Designing a minibinder against NADH-quinone oxidoreductase subunit E

The starting design is an 85-residue helical minibinder that meets its target, NADH-quinone oxidoreductase subunit E from Bacteroidia, mainly through helices 1 and 2. Every structure and outcome here is computed, with nothing measured in a lab.

Target sequence: MSVKEIISKYPPEKSYLLMMLQEIQNNNEKNYIPEDALQNVAAYLNMTMGSIYGVVSYYSMLSLKPRGKYILRVCASPVCELVDDSLLSWLTEQLNVSVGGTTVDGLFTLETTECLGRCASAPAIMINNETYTNINTARLETLISELRMK

Starting design: GPKEELKEQLISDLKGFIIESPKFHGNEKEAPVLQLAAAVFEKAEEVGDEELKKLMKELFQKLKEKGLENFKSYKKMEEIIKKIN

Modelled complex:
């Protein structure tokens, strides 16, 4: 879905700013908000670029810089950590990246996320917008290999 | 000033979430949007304004019974609501 299609779904009111930006970021191939997209939102809402940069700066989950094609989000809930607390360290080693970092090839970004509401199916990981439950390192290795071949 | 601009933006944000609250069904795909809502609650609590408190209470009331109870973001909003009641 294009940026203009996403914007047109919403009335031209500041009340929808965060939802537009979140949707633009979610639909972006590198999972961020490009400058031209931000300009389109600002124009649509009759905001200055200074104002819209100011709003975005309050929210760490909104990125104005490119991220990996695949965002791996490990649940950091205490409940999930009680079930299996090795997943995040395995990923940092396997991908050679710290939490919050993007792999050298630009393919993966590793992040944490809040509880996904699936504690009975823990541990869970989110890859972009899809959740994988009852995950282990063997399944993760297979998933990562498959994503690299695409 | 900058504080008044932040307050007005937070009012707009809370109103937007209130209008869009019927779209929440407890689906895990909703976690990113719920994270934004919780971040707005945190900023609104820091400001401490009575209009913001009223809007937070209104939004949280609409989020009840949406199957969101196990989301960390929902629990964070619930904690903030208890403080301002």
């Amino acid at each position: 879905m294009s940026v203009k299609e996403i914007i047109s779904k919403y009335p031209p009111e500041k009340s929808y700013l965060l939802m537009m930006l979140q949707e633009i970021q979610n639909n972006n191939e590198k999972n961020y908000i490009p400058e031209d997209a931000l300009q389109n939102v600002a124009a649509y809402l009759n905001m200055t670029m200074g104002s819209i940069y100011g709003v975005v700066s309050y929210y760490s989950m909104l990125s104005l810089k490119p991220r990996g094609k695949y965002i791996l989000r490990v649940c950091a809930s205490p409940v999930c950590e009680l079930v299996d607390d090795s997943l995040l360290s395995w990923l940092t080693e396997q991908l050679n990246v710290s939490v919050g970092g993007t792999t050298v090839d630009g393919l993966f970004t590793l992040e944490t996320t809040e509880c996904l509401g699936r504690c009975a199916s823990a541990p869970a990981i989110m890859i972009n917008n899809e959740t994988y439950t009852n995950i282990n390192t063997a399944r993760l290795e297979t998933l990562i290999s498959e994503l690299r071949m695409k | 000033g900058p504080k008044e601009e932040l307050k007005e933006q937070l009012i707009s944000d809370l109103k937007g979430f209130i209008i869009e609250s019927p779209k929440f069904h407890g689906n895990e795909k909703e976690a990113p949007v719920l994270q934004l809502a919780a971040a707005v609650f945190e900023k609104a609590e820091e400001v401490g304004d009575e209009e913001l408190k009223k809007l937070m209470k209104e939004l949280f009331q609409k989020l009840k019974e949406k199957g969101l109870e196990n989301f960390k973001s929902y629990k964070k909003m619930e904690e903030i609501i208890k403080k301002i009641n």

Binder helix 1 runs along target K14, S15, Y16, L18 and M19. On helix 2, L36 nestles among target L18, Q22, M61 and L62, while A39 and V40 meet target Y59. Helix 4 reaches target E114. All mutations are in the binder, and each round starts from, and is compared with, the best design so far.

Is the combination Q35S, A39W and V40M beneficial, detrimental or neutral? Highly detrimental, by prediction. On helix 2, W39 keeps alanine's contact with target Y59, adds target M61 and hydrogen-bonds to the target Y58 backbone. However, M40 largely loses valine's hold on target Y59, and position 35 stays peripheral. The bulkier pair may fit poorly.

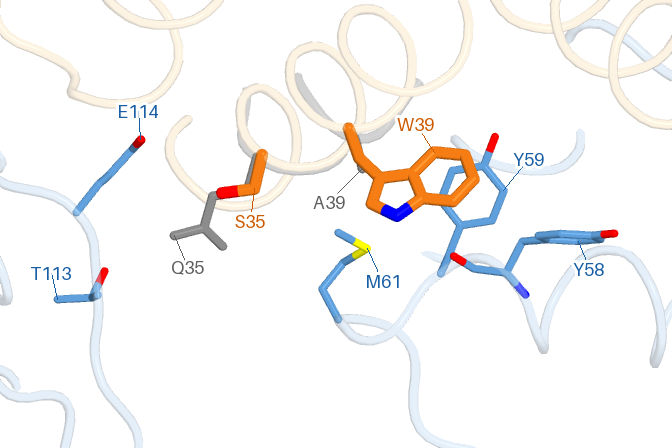
A39W and Q35S near target Y58, Y59, M61 and E114, with old side chains gray, new ones orange and target residues blue. These views use one predicted model apiece and draw its polar contacts as dashes; the text follows the consensus of the predictions, so the two can differ.

Would you keep or drop the F17L, V40P and K72I variant? Drop it; predicted binding suffers. L17 on helix 1 engages target M19 more fully, but I72 on helix 4 loses lysine's contact with target E114. P40 still meets target Y59, though proline may strain helix 2.

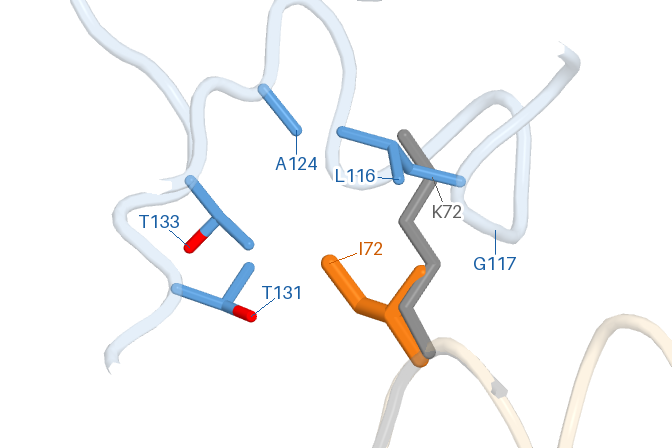
K72I near target L116 and T131, with the old binder overlaid on the new pose.

Does the Q9W, E28N and Q35L variant bind less or more avidly? About equally avidly, as modelled. W9 extends helix 1's contact with target V55 to target K14, L17 and M47, while N28 gives up a salt bridge to target R118. Position 35 remains marginal. Gain and loss may cancel, and nothing carries forward.

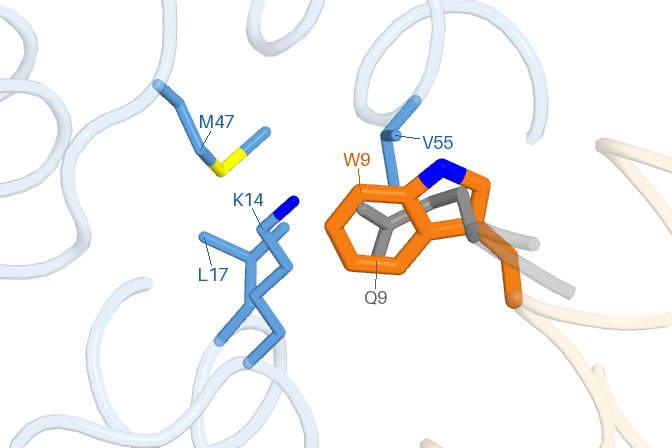
Q9W among target K14, L17, M47 and V55.

With E28D, A31K and S73H, would the binder lose grip? No, its predicted grip stays about the same, and the starting design remains. The salt bridge to target R118, a light touch on target L116 and a hydrogen bond to target E114 disappear. New hydrogen bonds elsewhere, to target K14, Y16 and Q22, may compensate.

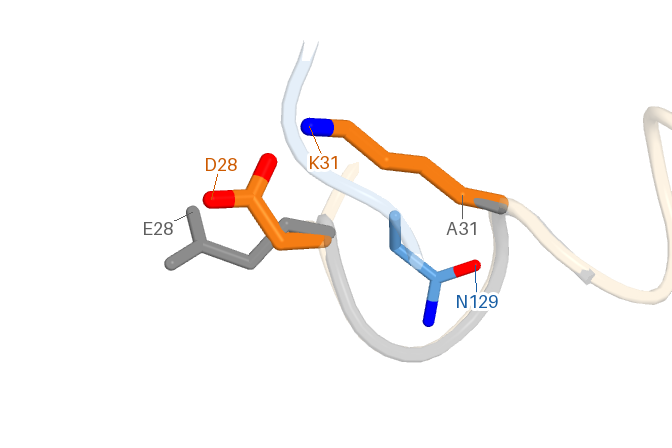
E28D and A31K near target N129, with the old binder overlaid on the new pose.

Which label suits G16Q, V33L and Q35E: beneficial, detrimental or neutral? Strongly detrimental, in the prediction. The original residues, on helices 1 and 2, only graze the target, G16 at target S15 and M19. The variant cannot be placed reliably, so its contacts offer no explanation.

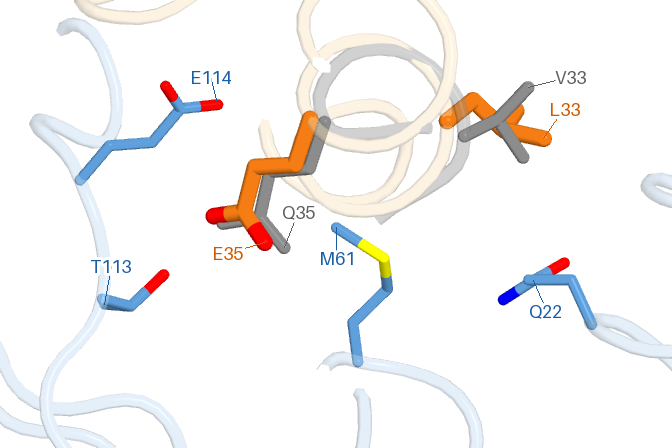
V33L and Q35E overlaid on the earlier pose, near target Q22, M61 and E114.

Should E20D, A31L and F71M be kept or dropped? Dropped; modelled binding weakens. E20 on helix 1 spans target Y16 and M19, whereas the shorter aspartate reaches only the methionine, a possible cause. L31 gains firmer contact with target L116, while loop position 71 loses its faint one.

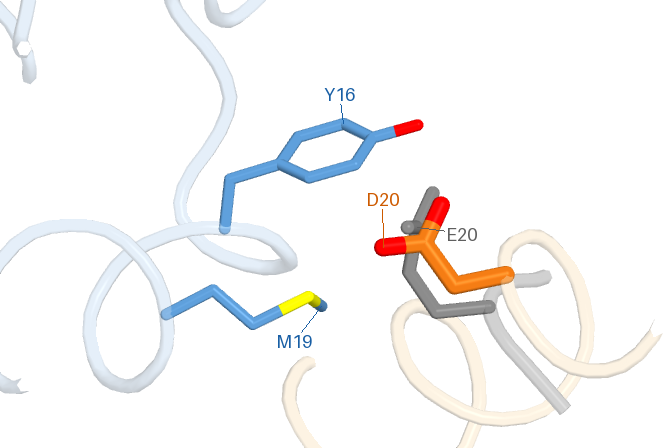
E20D beside target Y16 and M19.

Do S12A, K72N and K75D make the design bind less or more avidly? More avidly, by prediction, and all three carry forward. A12 preserves serine's contact with target K14 and its backbone hydrogen bond to target S15, which needs no binder hydroxyl. On helix 4, position 72 moves from target E114 to L116, and the previously free position 75 brushes target G117 and R118. Less positive charge may suit that arginine's surroundings. The pose also shifts, adding hydrogen bonds to target K14, Y16 and Q22, so the credit cannot be assigned.

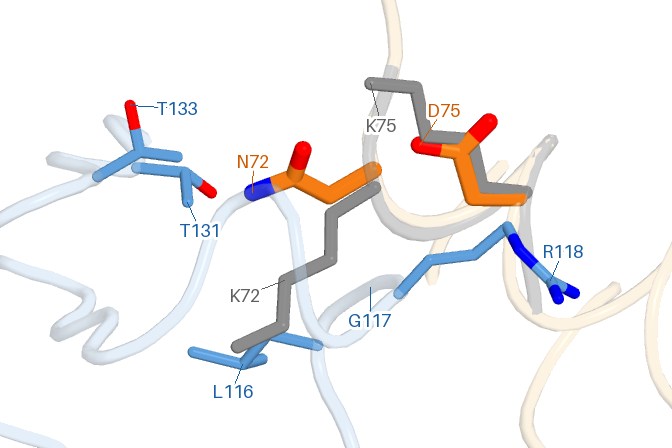
K72N and K75D near target L116, G117 and R118, with the old binder overlaid on the new pose.

Would L10V, E20D and K82F loosen the binder's grip? Yes, the predicted grip loosens greatly, leaving no trustworthy pose. Beforehand, L10 skims target Y59, K82 has no lasting contact, and E20 hydrogen-bonds to target Y16. Shortening the glutamate may again contribute.

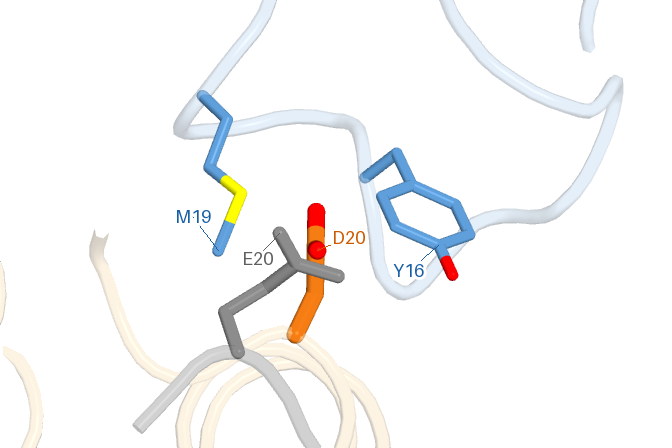
E20D with target Y16 and M19.

Are Q35D, N72L and S73Y together beneficial, detrimental or neutral? Detrimental, as computed. The binder sits differently, with position 35 leaving target M126 and position 72 leaving target L116. Y73, like the serine before it, finds no stable partner, so it seems to offer nothing in return.

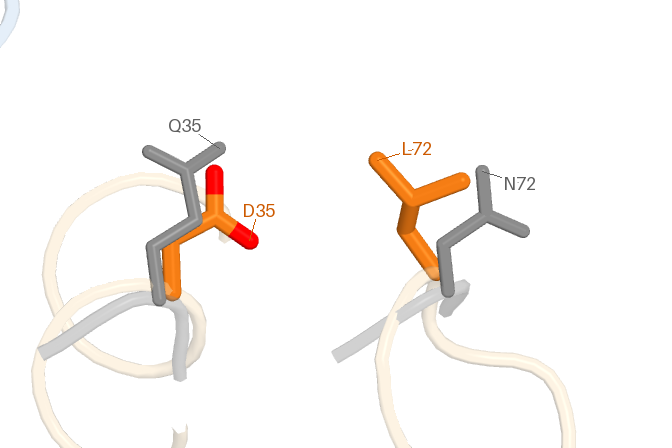
N72L and Q35D, with the old binder overlaid on the new pose and no target residue close enough to draw.

Would you keep the F17Y, E20A and A39D variant? Drop it; binding is predicted to suffer. Positions 17 and 20 retain target M19, but A20 cannot make glutamate's hydrogen bond to target Y16. D39 only skims target Y59 and M61, where alanine sits closely; a charge probably suits this nonpolar patch poorly.

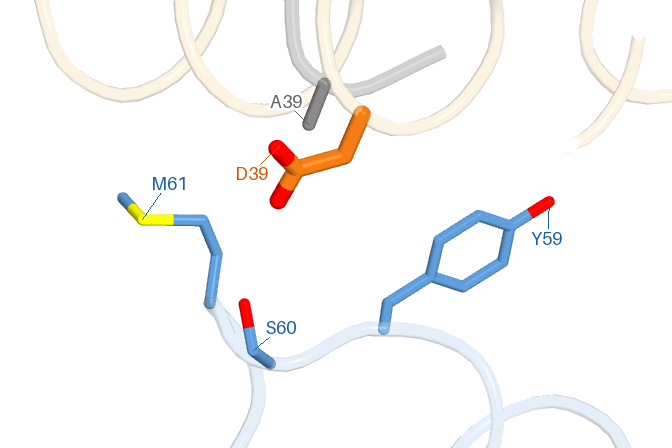
A39D beside target Y59, S60 and M61.

Is binding less or more avid with P32F, E42K and K76M? Less avid, in the model. On helix 2, F32 lies against target Q22, M61 and L62 but lacks proline's backbone hydrogen bond to that glutamine. K42 removes a like-charge pairing with target E114, and M76 trades a light touch on target C115 for contact with target A124. The pose shifts and binder K43 leaves target Y59, perhaps outweighing these gains.

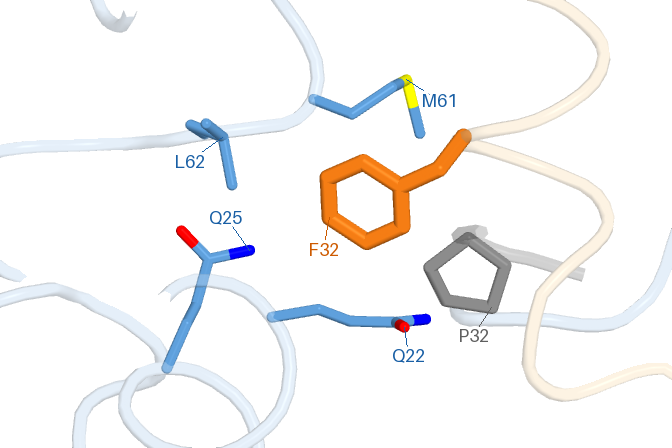
P32F near target Q22, M61 and L62, with the old binder overlaid on the new pose.

If L10F, F17L and A39L were made, would the binder lose grip? Yes, a great deal of its predicted grip. F10 draws closer to target Y59, but L17 slips back from target M19 and L39 loses target M61. Hydrogen bonds to target K14, Y16 and Q22 also vanish, suggesting that bulk around the tyrosine disturbs the wider fit.

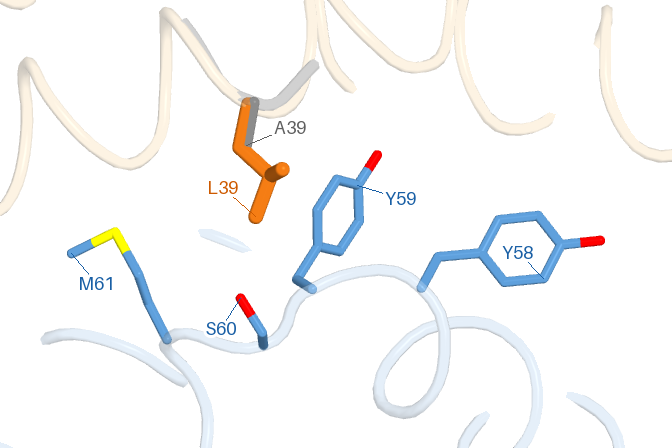
A39L near target Y59 and M61, with the old binder overlaid on the new pose.

How would you label Q35K, L36E and N72S: beneficial, detrimental or neutral? Severely detrimental, by prediction. In a different pose, positions 35 and 72 abandon target M126 and L116 for target E114. E36 leaves target L18 and Q22 and hydrogen-bonds to target S60 and M61. Those bonds probably cannot repay the loss of leucine's hydrophobic fit.

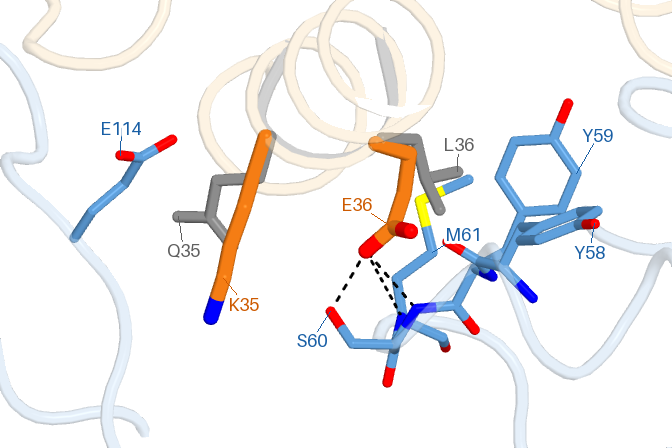
L36E and Q35K near target S60, M61 and E114, with the old binder overlaid on the new pose.

Is the G16L, F17N and N72M variant one to keep or drop? Drop it; computed binding falls sharply. Before mutation, G16 and F17 face target M19, and N72 meets target L116. No dependable pose emerges, so crowding at 16 and the lost ring at 17 are only possible causes.

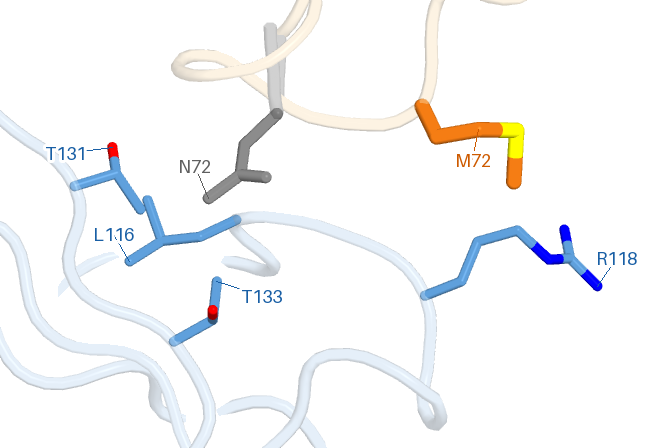
N72M overlaid on the earlier pose, near target L116, R118 and T131.

Would the L10E, K43L and S73I variant bind less or more avidly? Far less avidly, as predicted. It replaces a leucine lightly touching target Y59, a lysine lying along target Y58 and Y59, and a serine without a steady partner. Its placement is too uncertain for contacts to explain the loss.

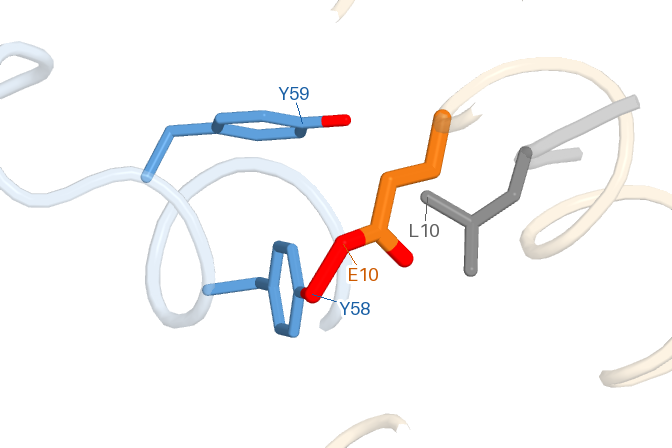
L10E near target Y58 and Y59.

Would D13F, I19E and Q35W cost the binder its grip? No, the predicted grip tightens, and all three carry forward. Where D13 on helix 1 meets only target L18, F13 reaches target L17, L18, V55 and Y59. E19 sits closer to target Y16 than isoleucine does, and W35 on helix 2 adds target L116 to glutamine's contact with target M126. Covering these hydrophobic patches with rings plausibly outweighs contacts lost at binder Q9 and A12, though no mutation is tested alone.

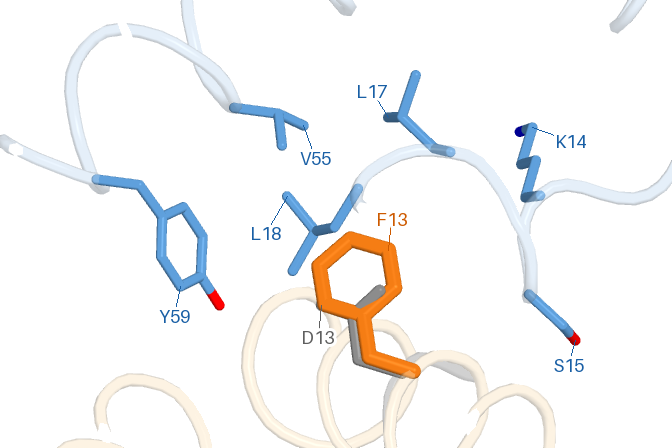
D13F among target L17, L18, V55 and Y59.

Do F17I, W35I and L36F prove beneficial, detrimental or neutral? Very detrimental, in the model. I17 largely releases target M19, and I35 exchanges target L116 and M126 for target C115. F36 keeps leucine's partners, but binder P32 and A39 lose target Q22 and M61 respectively, perhaps because the ring props helix 2 away.

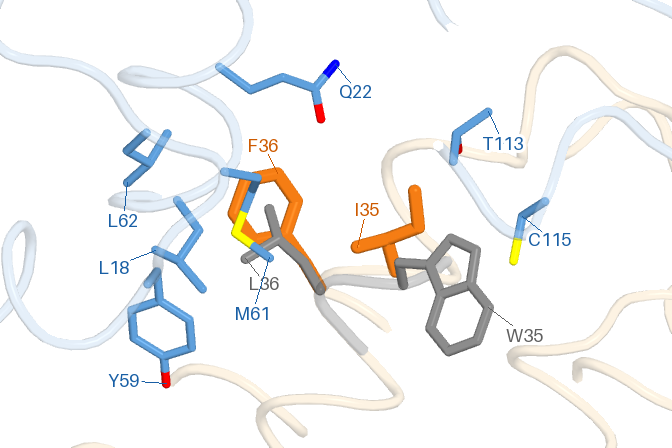
L36F and W35I near target L18, Q22, M61 and C115, with the old binder overlaid on the new pose.

The best design overall combines S12A, K72N and K75D from one round with D13F, I19E and Q35W from another. It is predicted to bind far better than the start, with a confidently modelled interface.

Final design: GPKEELKEQLIAFLKGFIEESPKFHGNEKEAPVLWLAAAVFEKAEEVGDEELKKLMKELFQKLKEKGLENFNSYDKMEEIIKKIN

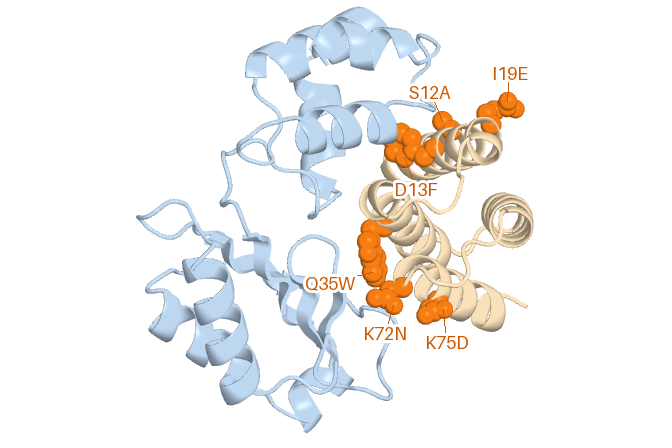
The final complex, with the target pale blue, the binder pale orange and side chains that differ from the start as orange spheres.

Because the mutations come in groups, preferences at single positions are inferences. The predictions favor a hydrophobic face on binder helices 1 and 2: F13 against target L17, L18, V55 and Y59, F17 on target M19, W35 over target L116 and M126, and leucine at 36 beside target L18, M61 and L62. Compact A39 and V40 suit target Y59. Around this core, they favor a long glutamate at 20 reaching target Y16, lysine at 43 along target Y58 and Y59, and asparagine at 72, which ends up hydrogen-bonded to target T131. They disfavor variants that enlarge binder G16 or A39, put an acid at 36 or 39, put a ring at 36, or replace binder L10, F17 or E20.